Scientist: The target is a transglutaminase-like domain-containing protein from Roseburia: MDMSLLQTKMKPATPLPELQTVEDIYRWIDENIAYGWQDKDGGTHTSEMKDFRRLYRTMSVTETLRQKIGTCIEQVALMHELLDAIGIPNQMYCCRIFEPDDYGNLEEEEHMHCFLLYFQNGKTYHMEHPNVEQKGIYEYPTEEAALRTITEYYVKLRGGKESPTTCFSGVPAGVSFREFNAFINHLA

The starting minibinder is: MKIRVTKRELRRLIRLSYRIARRLRRALKRATGLDVSPVFTFVLKPTSDPDEVDANITLYIFRN

Backbone model:
Amino acid sequence: MDMSLLQTKMKPATPLPELQTVEDIYRWIDENIAYGWQDKDGGTHTSEMKDFRRLYRTMSVTETLRQKIGTCIEQVALMHELLDAIGIPNQMYCCRIFEPDDYGNLEEEEHMHCFLLYFQNGKTYHMEHPNVEQKGIYEYPTEEAALRTITEYYVKLRGGKESPTTCFSGVPAGVSFREFNAFINHLA
Amino acid sequence: MKIRVTKRELRRLIRLSYRIARRLRRALKRATGLDVSPVFTFVLKPTSDPDEVDANITLYIFRN
Repeated sequence: MDMSLLQTKMKPATPLPELQTVEDIYRWIDENIAYGWQDKDGGTHTSEMKDFRRLYRTMSVTETLRQKIGTCIEQVALMHELLDAIGIPNQMYCCRIFEPDDYGNLEEEEHMHCFLLYFQNGKTYHMEHPNVEQKGIYEYPTEEAALRTITEYYVKLRGGKESPTTCFSGVPAGVSFREFNAFINHLA
Repeated sequence: MKIRVTKRELRRLIRLSYRIARRLRRALKRATGLDVSPVFTFVLKPTSDPDEVDANITLYIFRN
């Protein structure tokens, strides 16, 4: 994949909204982007997840701005672009929880939970919007503290079953979200 | 622990960590009575080699 295609995000297409602060960014997303997904035929879905894994097609940031919907993937990518535009260091993460079957195979596919951390004044912040039950901005003294808390949340969300292996993967600057997701999806 | 590994080695480490975590959970409950969830996390960063990753591996122990 040509990395420059991912870098064409804002210049030739729909411009980013002109926002000045993290609070402006969070409010804009909350007011303008609903949770939803686009299927491979261009249909949009905001109220149901039937056949999501078979039909889902990731939207670019430009498409997300136009369609005003996004899953955790689209919303985190949009957060990343908006924070970059105002010069705030940040890191996208994709979390997968590997739970082997009874024979030790890592073939079970878990929901991918994408989230974003940003960094200000020596602190780490978790900006959460796609997960409706956890909407907000959460402060931590360090990145490791944030990752520990987020890990605990998702492990306990699965009902306290056997200890799954959790894989967080930071998306490097300049790497397409699609390429990064393909890398993560082929680890098992 | 920080380690550079191939994707194949990483898959092996993930499977091993799951087995260790299950055994550790059972051993800790038997030895102390605590109901805990040991969880290995892997913070991964790509390298210049597409078949390698840098992994920072951490064990968390959460109370249930």

Colleague: Every structure and binding outcome here is predicted rather than measured.

Scientist: What do the binder mutations I14F, in the helix, and Y60W, in strand 3, do?

Colleague: They are predicted to be neutral, so the starting design remains the incumbent. F14 keeps the target's F98 and T165 but loses L106, while W60 adds the target's L147 to R148 and T151. Extra bulk brings no evident gain.

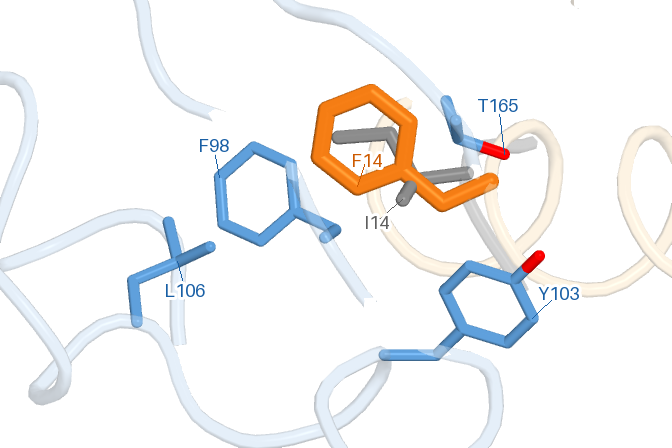
I14F beside the target's F98, Y103, L106 and T165, with the old side chain gray, the new one orange and target residues blue. Only one of the repeated predictions is pictured each time, with dashes for its possible hydrogen bonds; the description keeps to bonds found in a majority of the models.

Scientist: How about Y18F and A21R in the helix, with V53I in strand 3?

Colleague: That candidate underperforms in silico and is dropped. F18 extends from the target's P100 to F98, E99 and T165. R21 forms a salt bridge with the target's E162 and hydrogen-bonds to the S163 backbone. However, I53 loses valine's contact with the target's F183 and only grazes L187. That loss may matter, but no mutation is isolated.

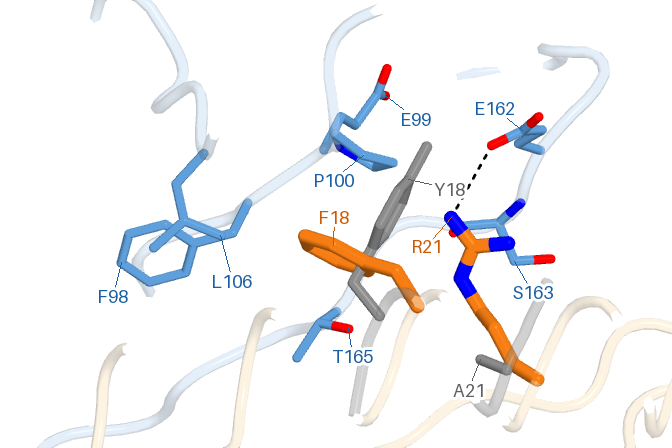
Y18F and A21R near the target's F98, P100, E162 and S163.

Scientist: And K2R in strand 1, with K29R in the helix?

Colleague: The calculation is indifferent, and the incumbent stays. Both swaps preserve the charge, and neither position touches the target consistently before or after.

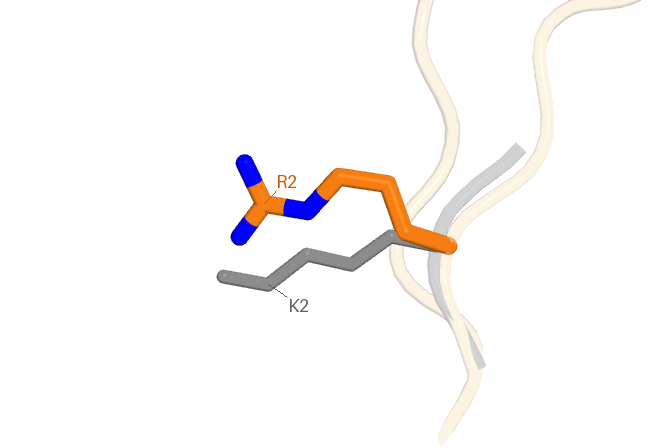
K2R, with no target residue close enough to draw.

Scientist: What about Y18L, with K45R in strand 2?

Colleague: The pair is predicted to be beneficial and becomes the incumbent. Where tyrosine meets only the target's P100, leucine also nestles against F98, E99, P164 and T165, a largely nonpolar patch. R45 hydrogen-bonds to the target's Y93 and rests on G170, whereas lysine has no lasting contact. Either mutation could be responsible.

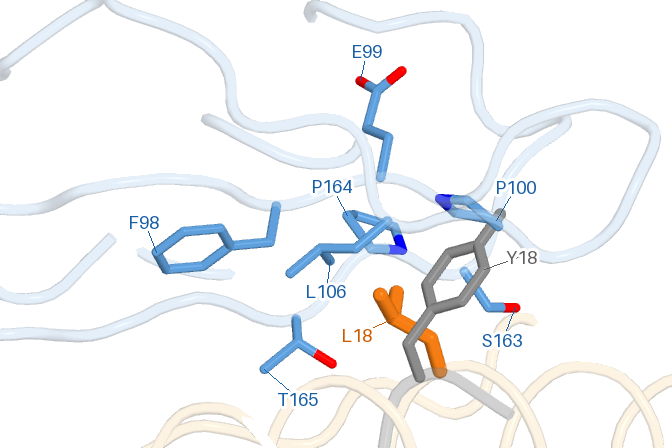
Y18L among the target's F98, E99, P100, P164 and T165.

Scientist: Suppose L18Y restores the tyrosine, alongside F62Q in strand 3?

Colleague: This is expected to be a much weaker binder, so neither is kept. Y18 retreats to the target's P100 alone. F62 lies across R148, T151 and E152 on a target helix, but glutamine retains only E152. Both sites lose nonpolar packing, which probably explains the drop.

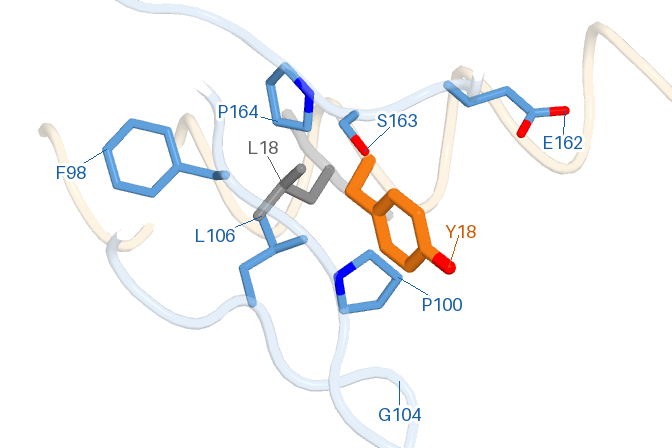
L18Y near the target's F98, P100 and P164.

Scientist: How does L18R fare with L44I in strand 2?

Colleague: The calculation strongly disfavors it. R18 abandons leucine's patch for a salt bridge with the target's E162. The binder also sits differently: residue 44 pairs its backbone with the target's T165 and C167 instead of F168 and G170. The strands apparently slip out of register, though either mutation might cause that.

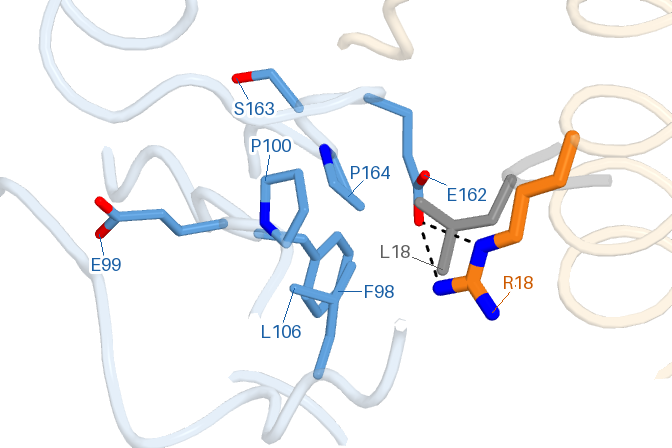
L18R near the target's F98, P100 and E162.

Scientist: What happens with F40L and F42R, both in strand 2?

Colleague: They are predicted to be highly deleterious, and no reliable binding arrangement emerges. In the incumbent, F40 and F42 make backbone hydrogen bonds to the target strand at T166 and F168, and the F42 ring covers the target's T165 and C167. Burying a charge there could disrupt the pairing.

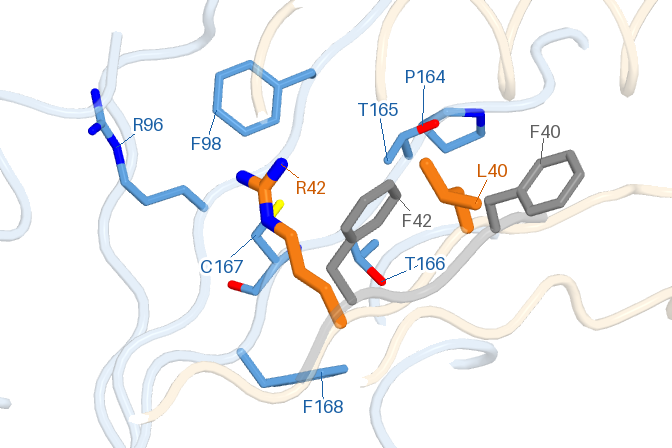
F42R and F40L, laid onto the earlier design's pose, near the target's T165, T166, C167 and F168.

Scientist: And L18I and R25Y in the helix, together with R45L?

Colleague: This candidate underperforms the incumbent in silico. I18 retains only the target's P100 and T165. Y25 leans on the target's E162, giving up arginine's hydrogen bonds to the G160 and K161 backbone. L45 still meets the target's G170 but cannot hydrogen-bond to Y93. Any of these losses could contribute.

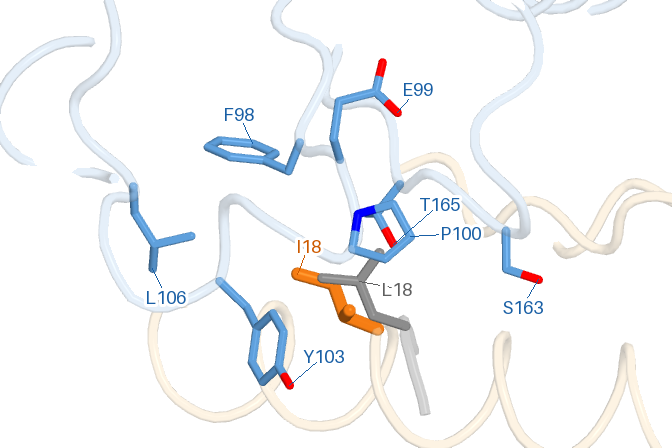
L18I beside the target's F98, P100 and T165.

Scientist: What about V39K in strand 2 and P46K in the loop after it?

Colleague: They are predicted to be very harmful, leaving the binder without a dependable placement. V39 rests against the target's V155 and P164, and P46 against P172 and F180. Both surfaces are nonpolar and plausibly poor partners for charged lysines.

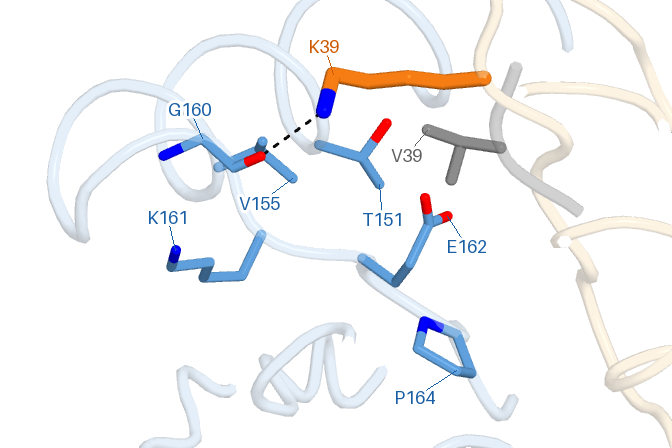
V39K near the target's V155 and P164.

Scientist: How about L44N, with I61V in strand 3?

Colleague: That underperforms by a wide margin in silico. N44 touches the target's C167 but loses the backbone bonds to F168 and G170, and the binder shifts. Residue 61 loses only a glancing contact with the target's R148, so I suspect asparagine, which generally suits strands poorly.

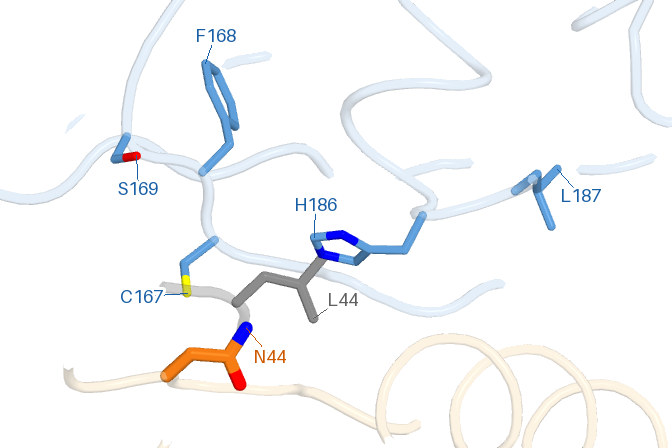
L44N near the target's C167, F168 and S169.

Scientist: What do L18F, V39S and P46L do together?

Colleague: They are favored by the calculation, and all three enter the incumbent. F18 keeps leucine's contacts and adds the target's Y103. S39 trades nonpolar packing for a hydrogen bond to the target's P164 backbone. L46 reaches the target's F183 as well as P172 and F180. Credit can't be divided, but F18 now appears in both a favored and a disfavored candidate, so its companions seem to matter.

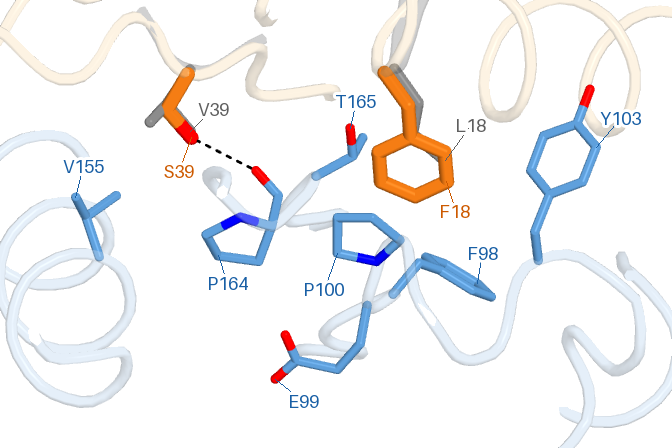
L18F and V39S near the target's F98, P100, Y103, V155 and P164.

Scientist: And F40Q with F42K?

Colleague: I expect a far weaker binder from the prediction, which finds no trustworthy way for it to dock. Both phenylalanines belong to the stretch paired with the target's T166 and F168. Polar replacements might unsettle that strand or the binder's own fold.

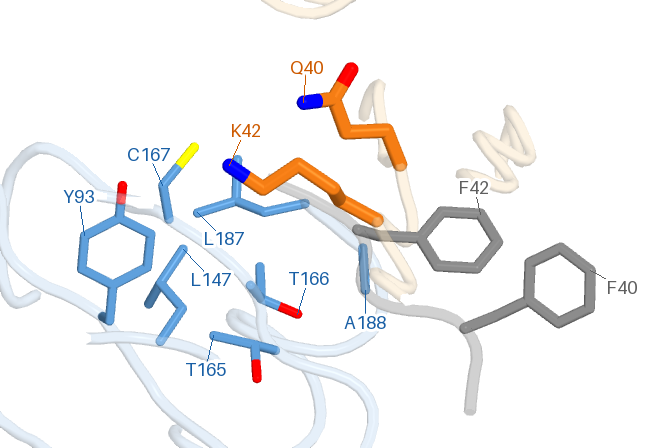
F42K and F40Q near the target's T165, T166 and C167.

Scientist: What about S17L in the helix, with F42Y?

Colleague: These are predicted to be severely deleterious, again with no convincing placement. Leucine cannot make serine's hydrogen bond to the target's T165, and tyrosine adds a hydroxyl to the ring lying on T165 and C167. Either could crowd that spot.

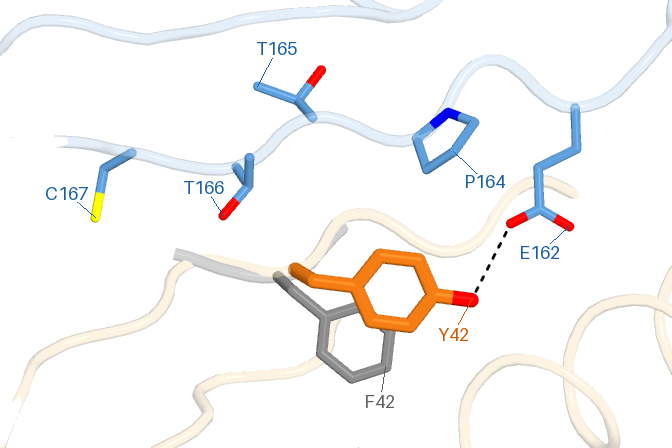
F42Y near the target's T165, T166 and C167.

Scientist: How does R11L, in the helix, do with F62N?

Colleague: It is heavily disfavored by the calculation. L11 keeps the target's L106 but loses A188. N62 merely brushes the target's E152, where phenylalanine spans R148, T151, E152 and V155. Together with the glutamine result, this suggests the ring is valuable, though neither swap comes alone.

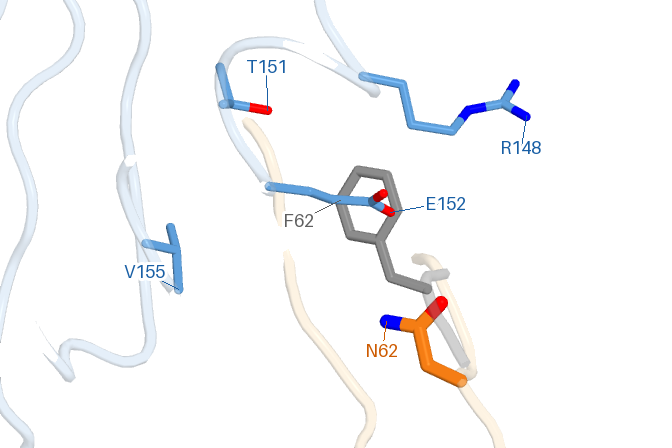
F62N beside the target's R148, T151, E152 and V155.

Scientist: And the strand 2 neighbors F42N and V43F?

Colleague: That candidate underperforms badly in silico. N42 loses the backbone bonds to the target's T166 and F168 and only skims that strand. F43 meets the target's L147, whereas valine rests on F168. The strand pairing appears to loosen.

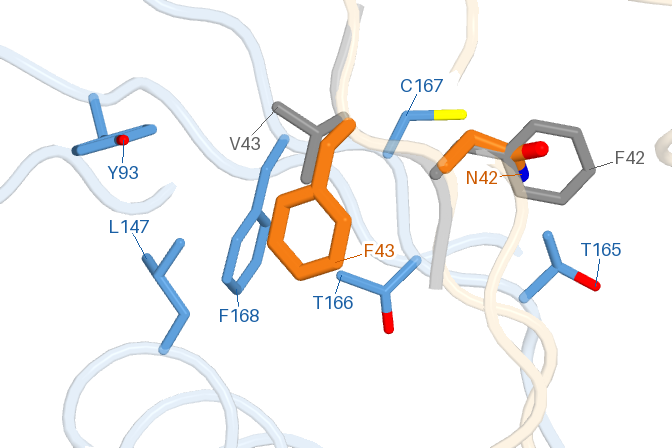
F42N and V43F near the target's L147, T166, C167 and F168.

Scientist: What about T41A and F42L in the same strand?

Colleague: The pair outperforms the incumbent in silico and replaces it. A41 gives up threonine's hydrogen bond to the target's T151 and most of its contact with F168. L42 loses the target's T165 but keeps C167 and both backbone bonds. The contacts don't explain the gain, though leucine does preserve the nonpolar character that the other replacements at 42 reduce or remove.

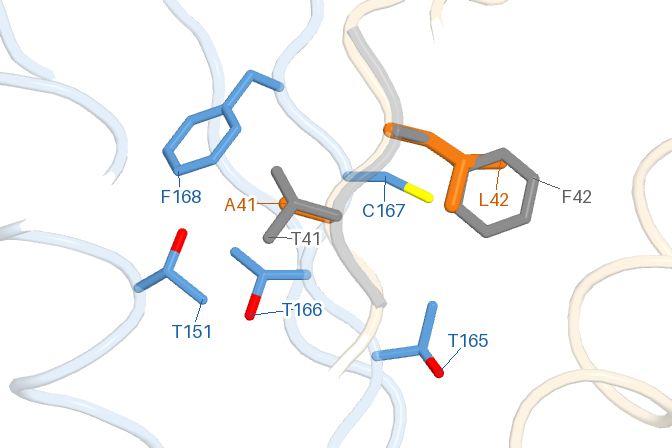
F42L and T41A beside the target's T151, T166, C167 and F168.

Scientist: Which design comes out best overall?

Colleague: The one carrying Y18F, V39S, T41A, F42L, K45R and P46L. It has a confidently modelled interface and is expected to be a much stronger binder than the start: MKIRVTKRELRRLIRLSFRIARRLRRALKRATGLDVSPSFALVLRLTSDPDEVDANITLYIFRN

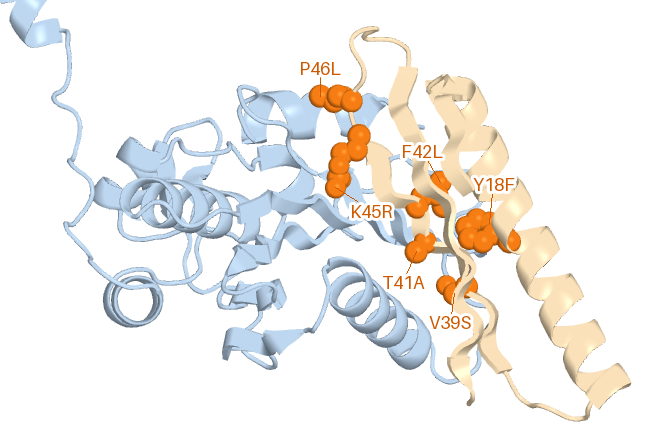
The whole final complex, with the target pale blue, the binder pale orange and side chains that differ from the start as orange spheres.

Scientist: So what does this target want from a binder?

Colleague: The predictions favor a strand whose residues 40, 42 and 44 pair with the target backbone at T166 and F168, with phenylalanine at 40, leucine or phenylalanine at 42 and leucine at 44. Small residues suit 39 and 41, and a nonpolar one at 46 fits the target's P172, F180 and F183.

On the binder helix, they favor phenylalanine or leucine at 18 against the target's F98 and P100, serine at 17 for the target's T165, and arginine at 25 for its G160 and K161 backbone. In strand 3, aromatics at 60 and 62 cover the target's R148 and T151.

They argue against polar or charged side chains at 40, 42, 44 and 62, lysines at 39 and 46, and trading packing at 18 for a salt bridge. Since the mutations come in groups, each single-position preference remains an inference.